# Mutational steps in a minibinder designed against a bacterial DUF192 protein

The starting design was a 74-residue minibinder that met its target, a bacterial DUF192 domain-containing protein, with both helices and strands.

Target sequence: MKLNILIINMLTMALLANPSFARSVKFPQSPGLVQVTVEVADTPSKTQMGLMFRGALPEGTGMWFIFPQDEALYFWMKNMAIPLDIIFIDKEFIIRKIWSGVPPCRGEPCPRYGSGTAVRYALEVPAGYCLRHGIMEKTRVEYKK

Starting binder sequence: MDFFEFLRELLTPEEWEAVLDQIDEIVAKAESNEEIAEKAQQLIAREAGIDADDFEVTARRYGNKYGLSVRRLN

The binder's second strand paired with a target strand, with backbone hydrogen bonds running from binder N64, Y66 and L68 to target W76, Y74 and A72, respectively. Its second helix lay over target Y74 and W76 and surrounded target R112 with E17, L20, D21 and D24. On the first strand, binder Y62 rested against target T47 and F67, while the binder's N-terminus reached target A72, Y74 and the loop around T117.

All structures and binding effects described here were predicted from modelled interfaces, not measured. Each step mutated the template, meaning the best design up to that point, and was compared with it. Mutations always refer to the binder.

Step 1. L68V was computed to be strongly unfavorable. Valine kept the second strand's backbone hydrogen bond to target A72, but binder L20 lost contact with target Y74, and binder D24 with target W76. The shorter, β-branched side chain may have supported the second helix less well. The starting design remained the template.

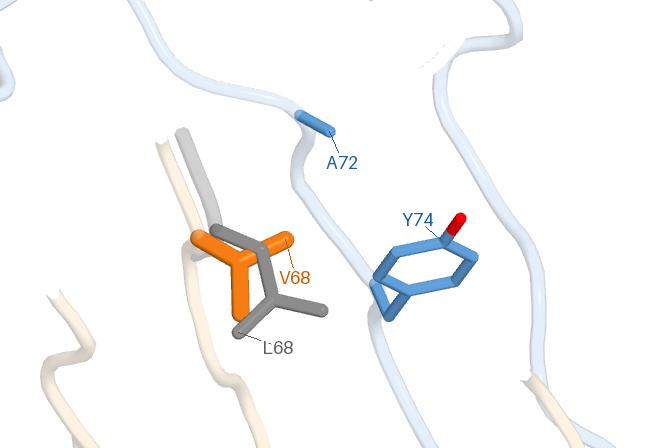
L68V beside target A72 and Y74, with the old side chain in gray, the new one in orange and target residues in blue. The close-ups each come from a single predicted structure, whose polar contacts are dashed; only those that persist from model to model count as bonds in the text.

Step 2. With A28R, predicted affinity rose. The alanine, in the second helix, had made no persistent contact with the target, whereas arginine reached target W76 and P109. Its long chain and flat guanidinium group suit such ring surfaces and probably extended the interface. A28R was carried into the template.

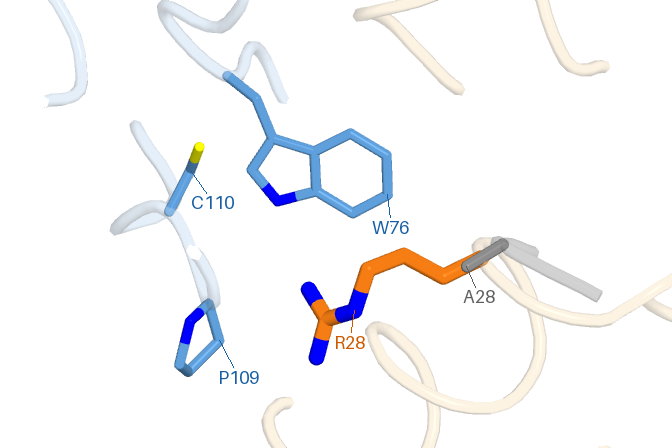
A28R with target W76, P109 and C110.

Step 3. L20Y lowered predicted affinity sharply. Leucine had lain against target Y74 and R112, but tyrosine touched only Y74. Binder R60 gained a salt bridge to target E71, while binder E17 and D21 lost theirs to R112 and binder D24 left target W76. The larger ring apparently disturbed the seating of the second helix, and it was not kept.

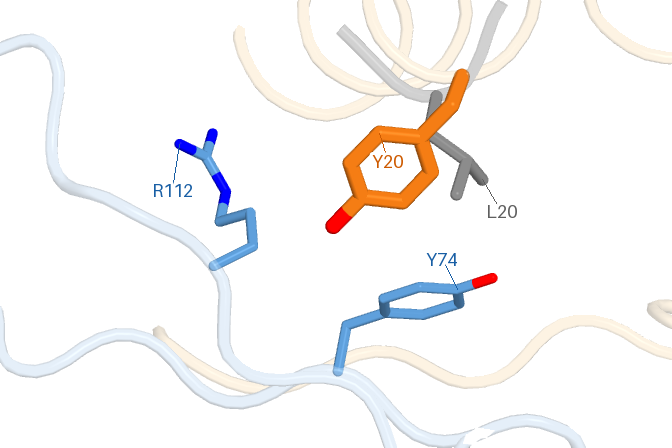
L20Y with target Y74 and R112.

Step 4. D21W/G67R was computed to be highly unfavorable and was discarded. The complex could not be modelled reliably, so the new contacts were unknown. Binder D21 had formed a salt bridge with target R112, and binder G67, in the pairing strand, had only grazed target E71, A72 and L73. Loss of the charge pair or crowding at the strand could each have been responsible.

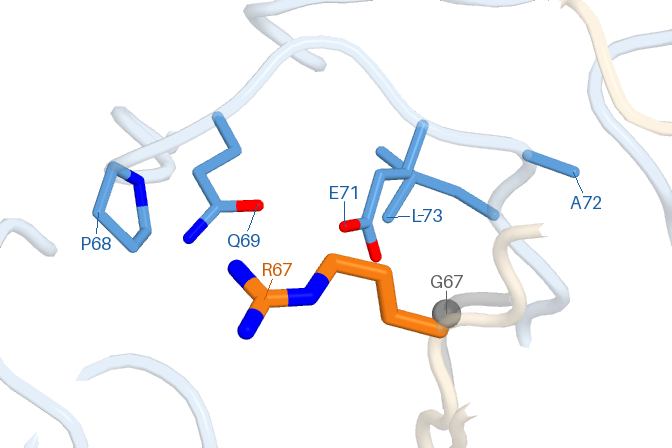
G67R with target P68, Q69, E71, A72 and L73.

Step 5. Predicted affinity fell steeply with E17Y. The glutamate's salt bridge to target R112 disappeared, and tyrosine found no lasting partner. Binder L20 also came away from target Y74 and R112, and binder D24 from target W76, suggesting that the charge pair helped hold the whole helix in place. The template kept E17.

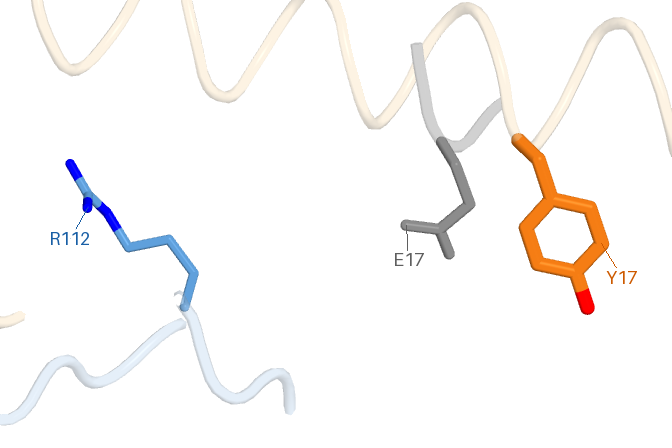
E17Y with target R112.

Step 6. For Y66A, the computed effect was strongly unfavorable. Alanine preserved the backbone hydrogen bond to target Y74 and a contact with target W76, but no longer nestled against Y74. Binder L20 lost Y74 and R112 on the target, and binder E17 lost its salt bridge. New contacts from binder R28 to target R112 and from binder R60 to target E71 evidently did not make up for the missing ring. Y66 was retained.

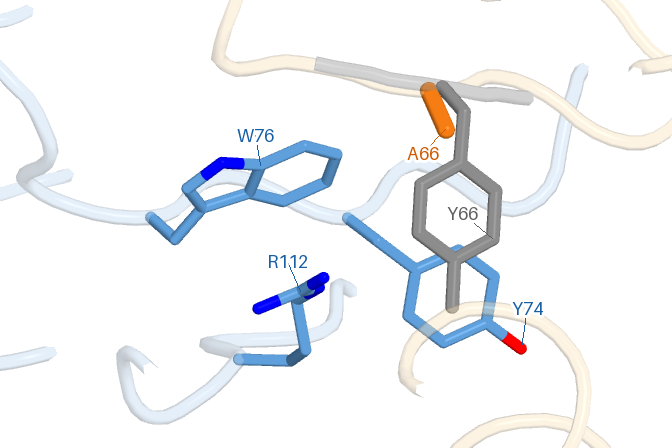
Y66A with target Y74, W76 and R112.

Step 7. R61W produced a large fall in predicted affinity and was dropped. This first-strand arginine had only brushed target W76, and tryptophan made no consistent contact. The contacts did not explain a loss of this size.

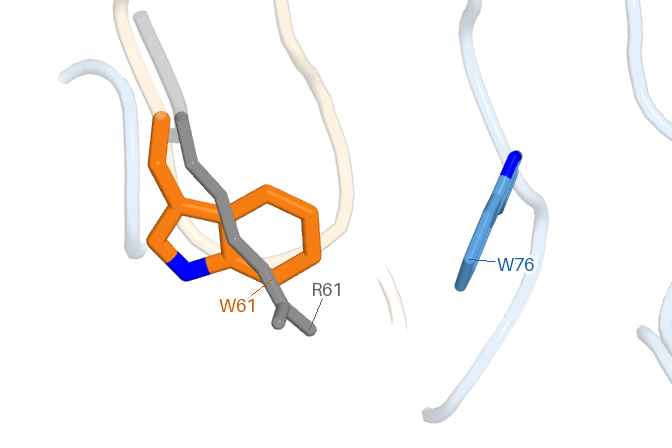
R61W with target W76.

Step 8. R60K/Y62V was computed to be very unfavorable. No dependable binding arrangement emerged. In the template, binder R60 had hydrogen-bonded to target Q69, while binder Y62 had lain against target T47 and F67 and hydrogen-bonded to target E71. Both replacements shortened the reach of the first strand's side chains, but this step could not separate their effects. Neither was kept.

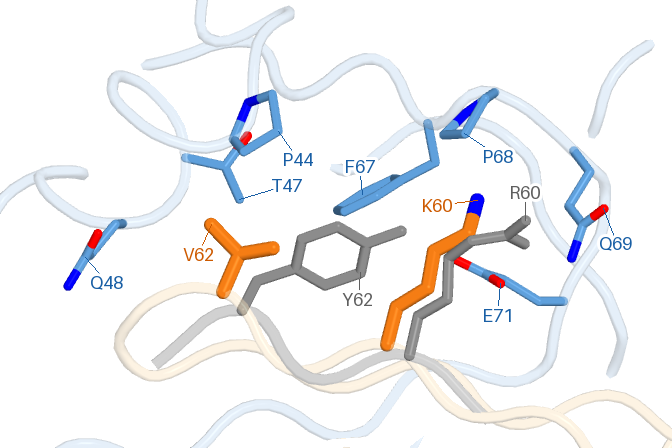
R60K/Y62V with target P44, T47, Q48, F67, P68, Q69 and E71.

Step 9. With Y62I alone, predicted affinity fell sharply. Again the model gave no trustworthy complex. Isoleucine is hydrophobic but lacks the length and flat face with which tyrosine had met target T47 and F67, suggesting that this site needed an aromatic ring. The valine in step 8 may have had the same shortcoming. The template was unchanged.

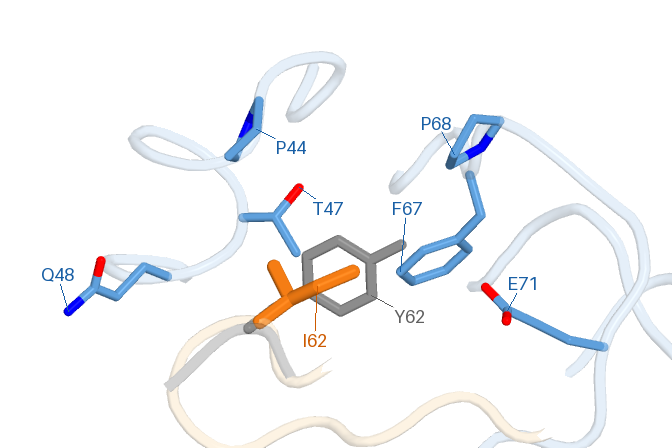
Y62I with target P44, T47, Q48, F67, P68 and E71.

Step 10. The pair R61L/Y66F was computed to be markedly unfavorable. Leucine gained contact with target W76, phenylalanine reproduced the tyrosine's contacts with target Y74 and W76, and binder N64 added a hydrogen bond to the W76 backbone. However, binder E17, L20 and D21 all lost interactions with target R112, a plausible source of the decline. It could not be assigned to either mutation, and both were set aside.

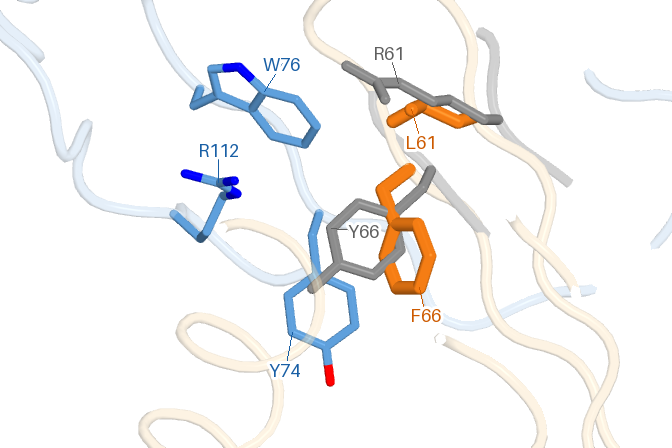
R61L/Y66F with target Y74, W76 and R112.

Step 11. E5R/Y62W raised predicted affinity. Position 5, in the first helix, had no stable target contact before or after. Tryptophan gave up the tyrosine's hydrogen bond to target E71 but spread beyond target T47 and F67 to P44, Q48 and P68, while binder R60 formed a salt bridge with E71. Broader coverage and a change in overall charge were both possible causes. Both mutations entered the template.

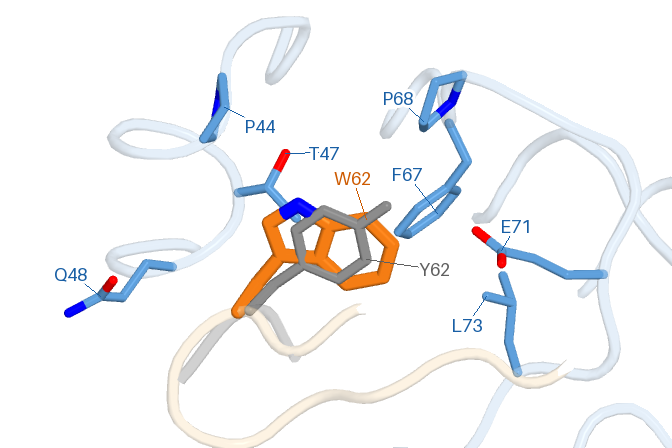
Y62W with target P44, T47, Q48, F67, P68, E71 and L73.

Step 12. F4E was computed to be favorable. In the template, this first-helix phenylalanine had touched only target A72. Glutamate instead hydrogen-bonded to target Y74 and lay against Y74 and G116. Binder D2 gained a hydrogen bond to target T117, although binder R8 lost one to the backbone of target G116. This edge of the site apparently suited a polar partner better than a hydrophobic ring. F4E was carried forward.

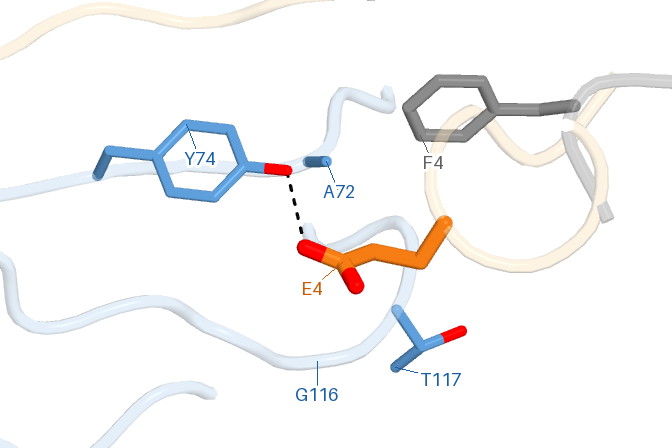
F4E with target A72, Y74, G116 and T117, the old binder superposed on the new pose.

Step 13. The reversion W62Y left predicted affinity essentially unchanged. Tyrosine gave up target P44 and Q48, kept T47, F67 and P68, and restored its hydrogen bond to E71, while binder R60 lost some contact with that glutamate. Either ring thus seemed adequate, which cautioned against crediting step 11 to tryptophan alone. The template retained W62.

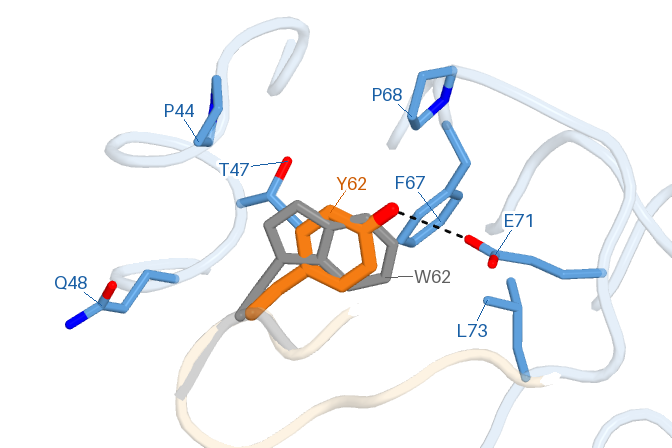
W62Y with target P44, T47, Q48, F67, P68, E71 and L73.

Step 14. Y66W was computed to be about neutral. Tryptophan preserved the strand pairing and the contacts with target Y74 and W76, and also reached target R112. Binder E4 and R8 gained contacts with target T117 and G116, respectively, but binder D24 left W76. The site seemed to accept a larger aromatic without rewarding it, and Y66 stayed.

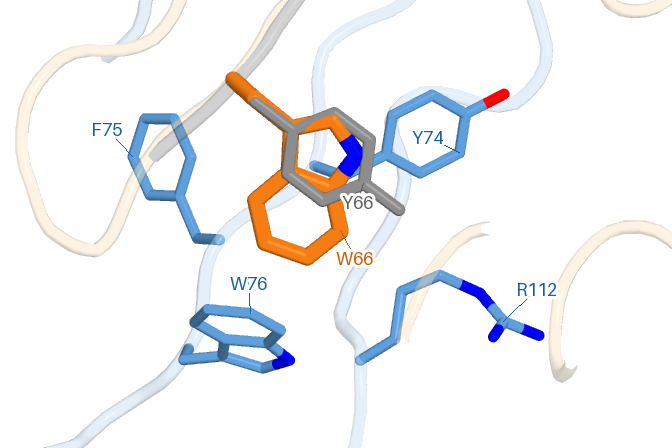
Y66W with target Y74, F75, W76 and R112.

Step 15. Predicted affinity held roughly level with R28Q. Glutamine still lay against target W76 but lacked the arginine's contact with target P109 and its hydrogen bond to the backbone of target C110. Together with step 2, this suggested that reaching W76 mattered more than the positive charge. R28 remained in the template.

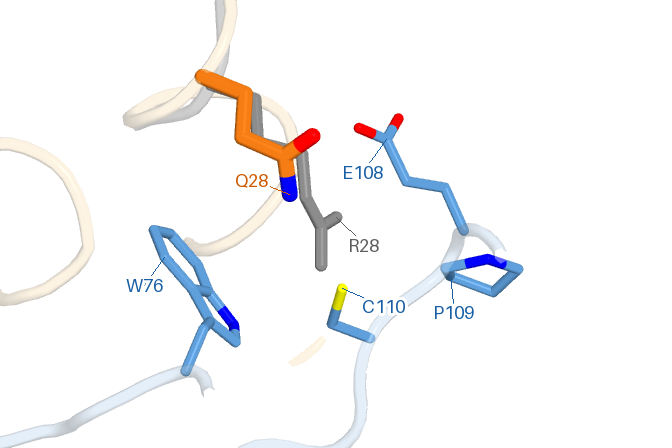
R28Q with target W76, E108, P109 and C110.

Step 16. Y66Q brought a steep fall in predicted affinity and was not adopted. Glutamine kept the backbone hydrogen bond and still touched target Y74 and W76. Binder E4 traded its hydrogen bond to Y74 for interactions with target R96 and T117, binder D2 lost T117, and binder D24 gained a hydrogen bond to Y74. As with alanine, the likely shortfall was the absence of a broad ring against the target's aromatic side chains.

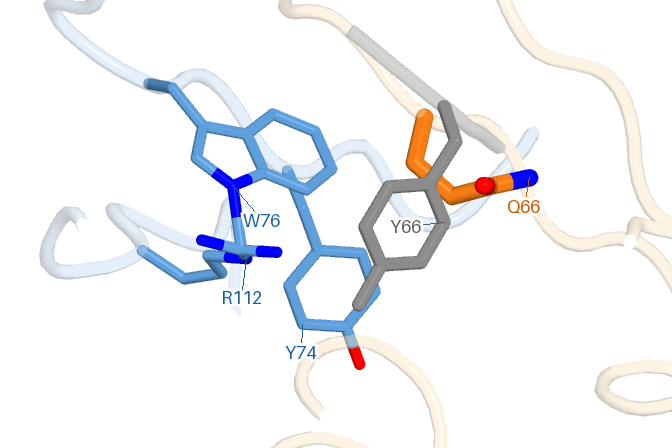
Y66Q with target Y74, W76 and R112.

The best design was the template established in step 12, carrying F4E/E5R/A28R/Y62W. Its interface was modelled with confidence, and its predicted affinity was far above that of the starting design.

Final binder sequence: MDFERFLRELLTPEEWEAVLDQIDEIVRKAESNEEIAEKAQQLIAREAGIDADDFEVTARRWGNKYGLSVRRLN

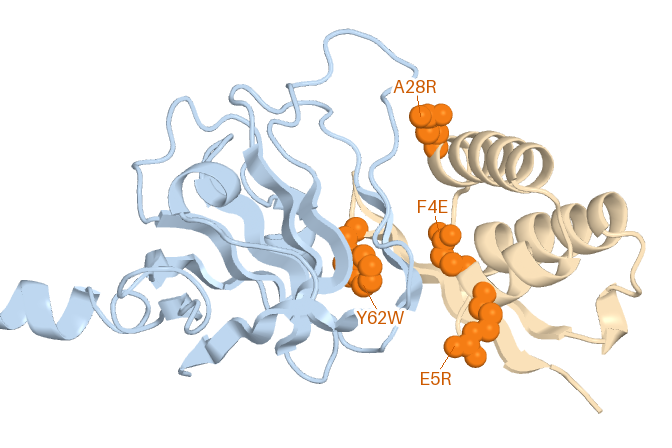
The final complex, with the target in pale blue, the binder in pale orange and side chains that differ from the start as orange spheres.

Overall, the predictions favored a binder that paired with the target strand from A72 to W76 and placed aromatic residues at two positions: tyrosine or tryptophan at binder 66, against target Y74 and W76, and the same choice at binder 62, against target T47 and F67. Around target R112 they favored an acidic helix face, made of binder E17, D21 and D24, with leucine at 20. A long side chain such as arginine or glutamine at binder 28 suited target W76, and glutamate at binder 4 suited target Y74 and the neighboring loop.

The predictions disfavored non-aromatic replacements at binder 62 or 66, tyrosine at 17 or 20, and valine in place of L68. Binder R61 also appeared best left alone despite its slight contact. Variants that lost salt bridges to target R112 were consistently predicted to bind much more weakly, even when they gained contacts elsewhere.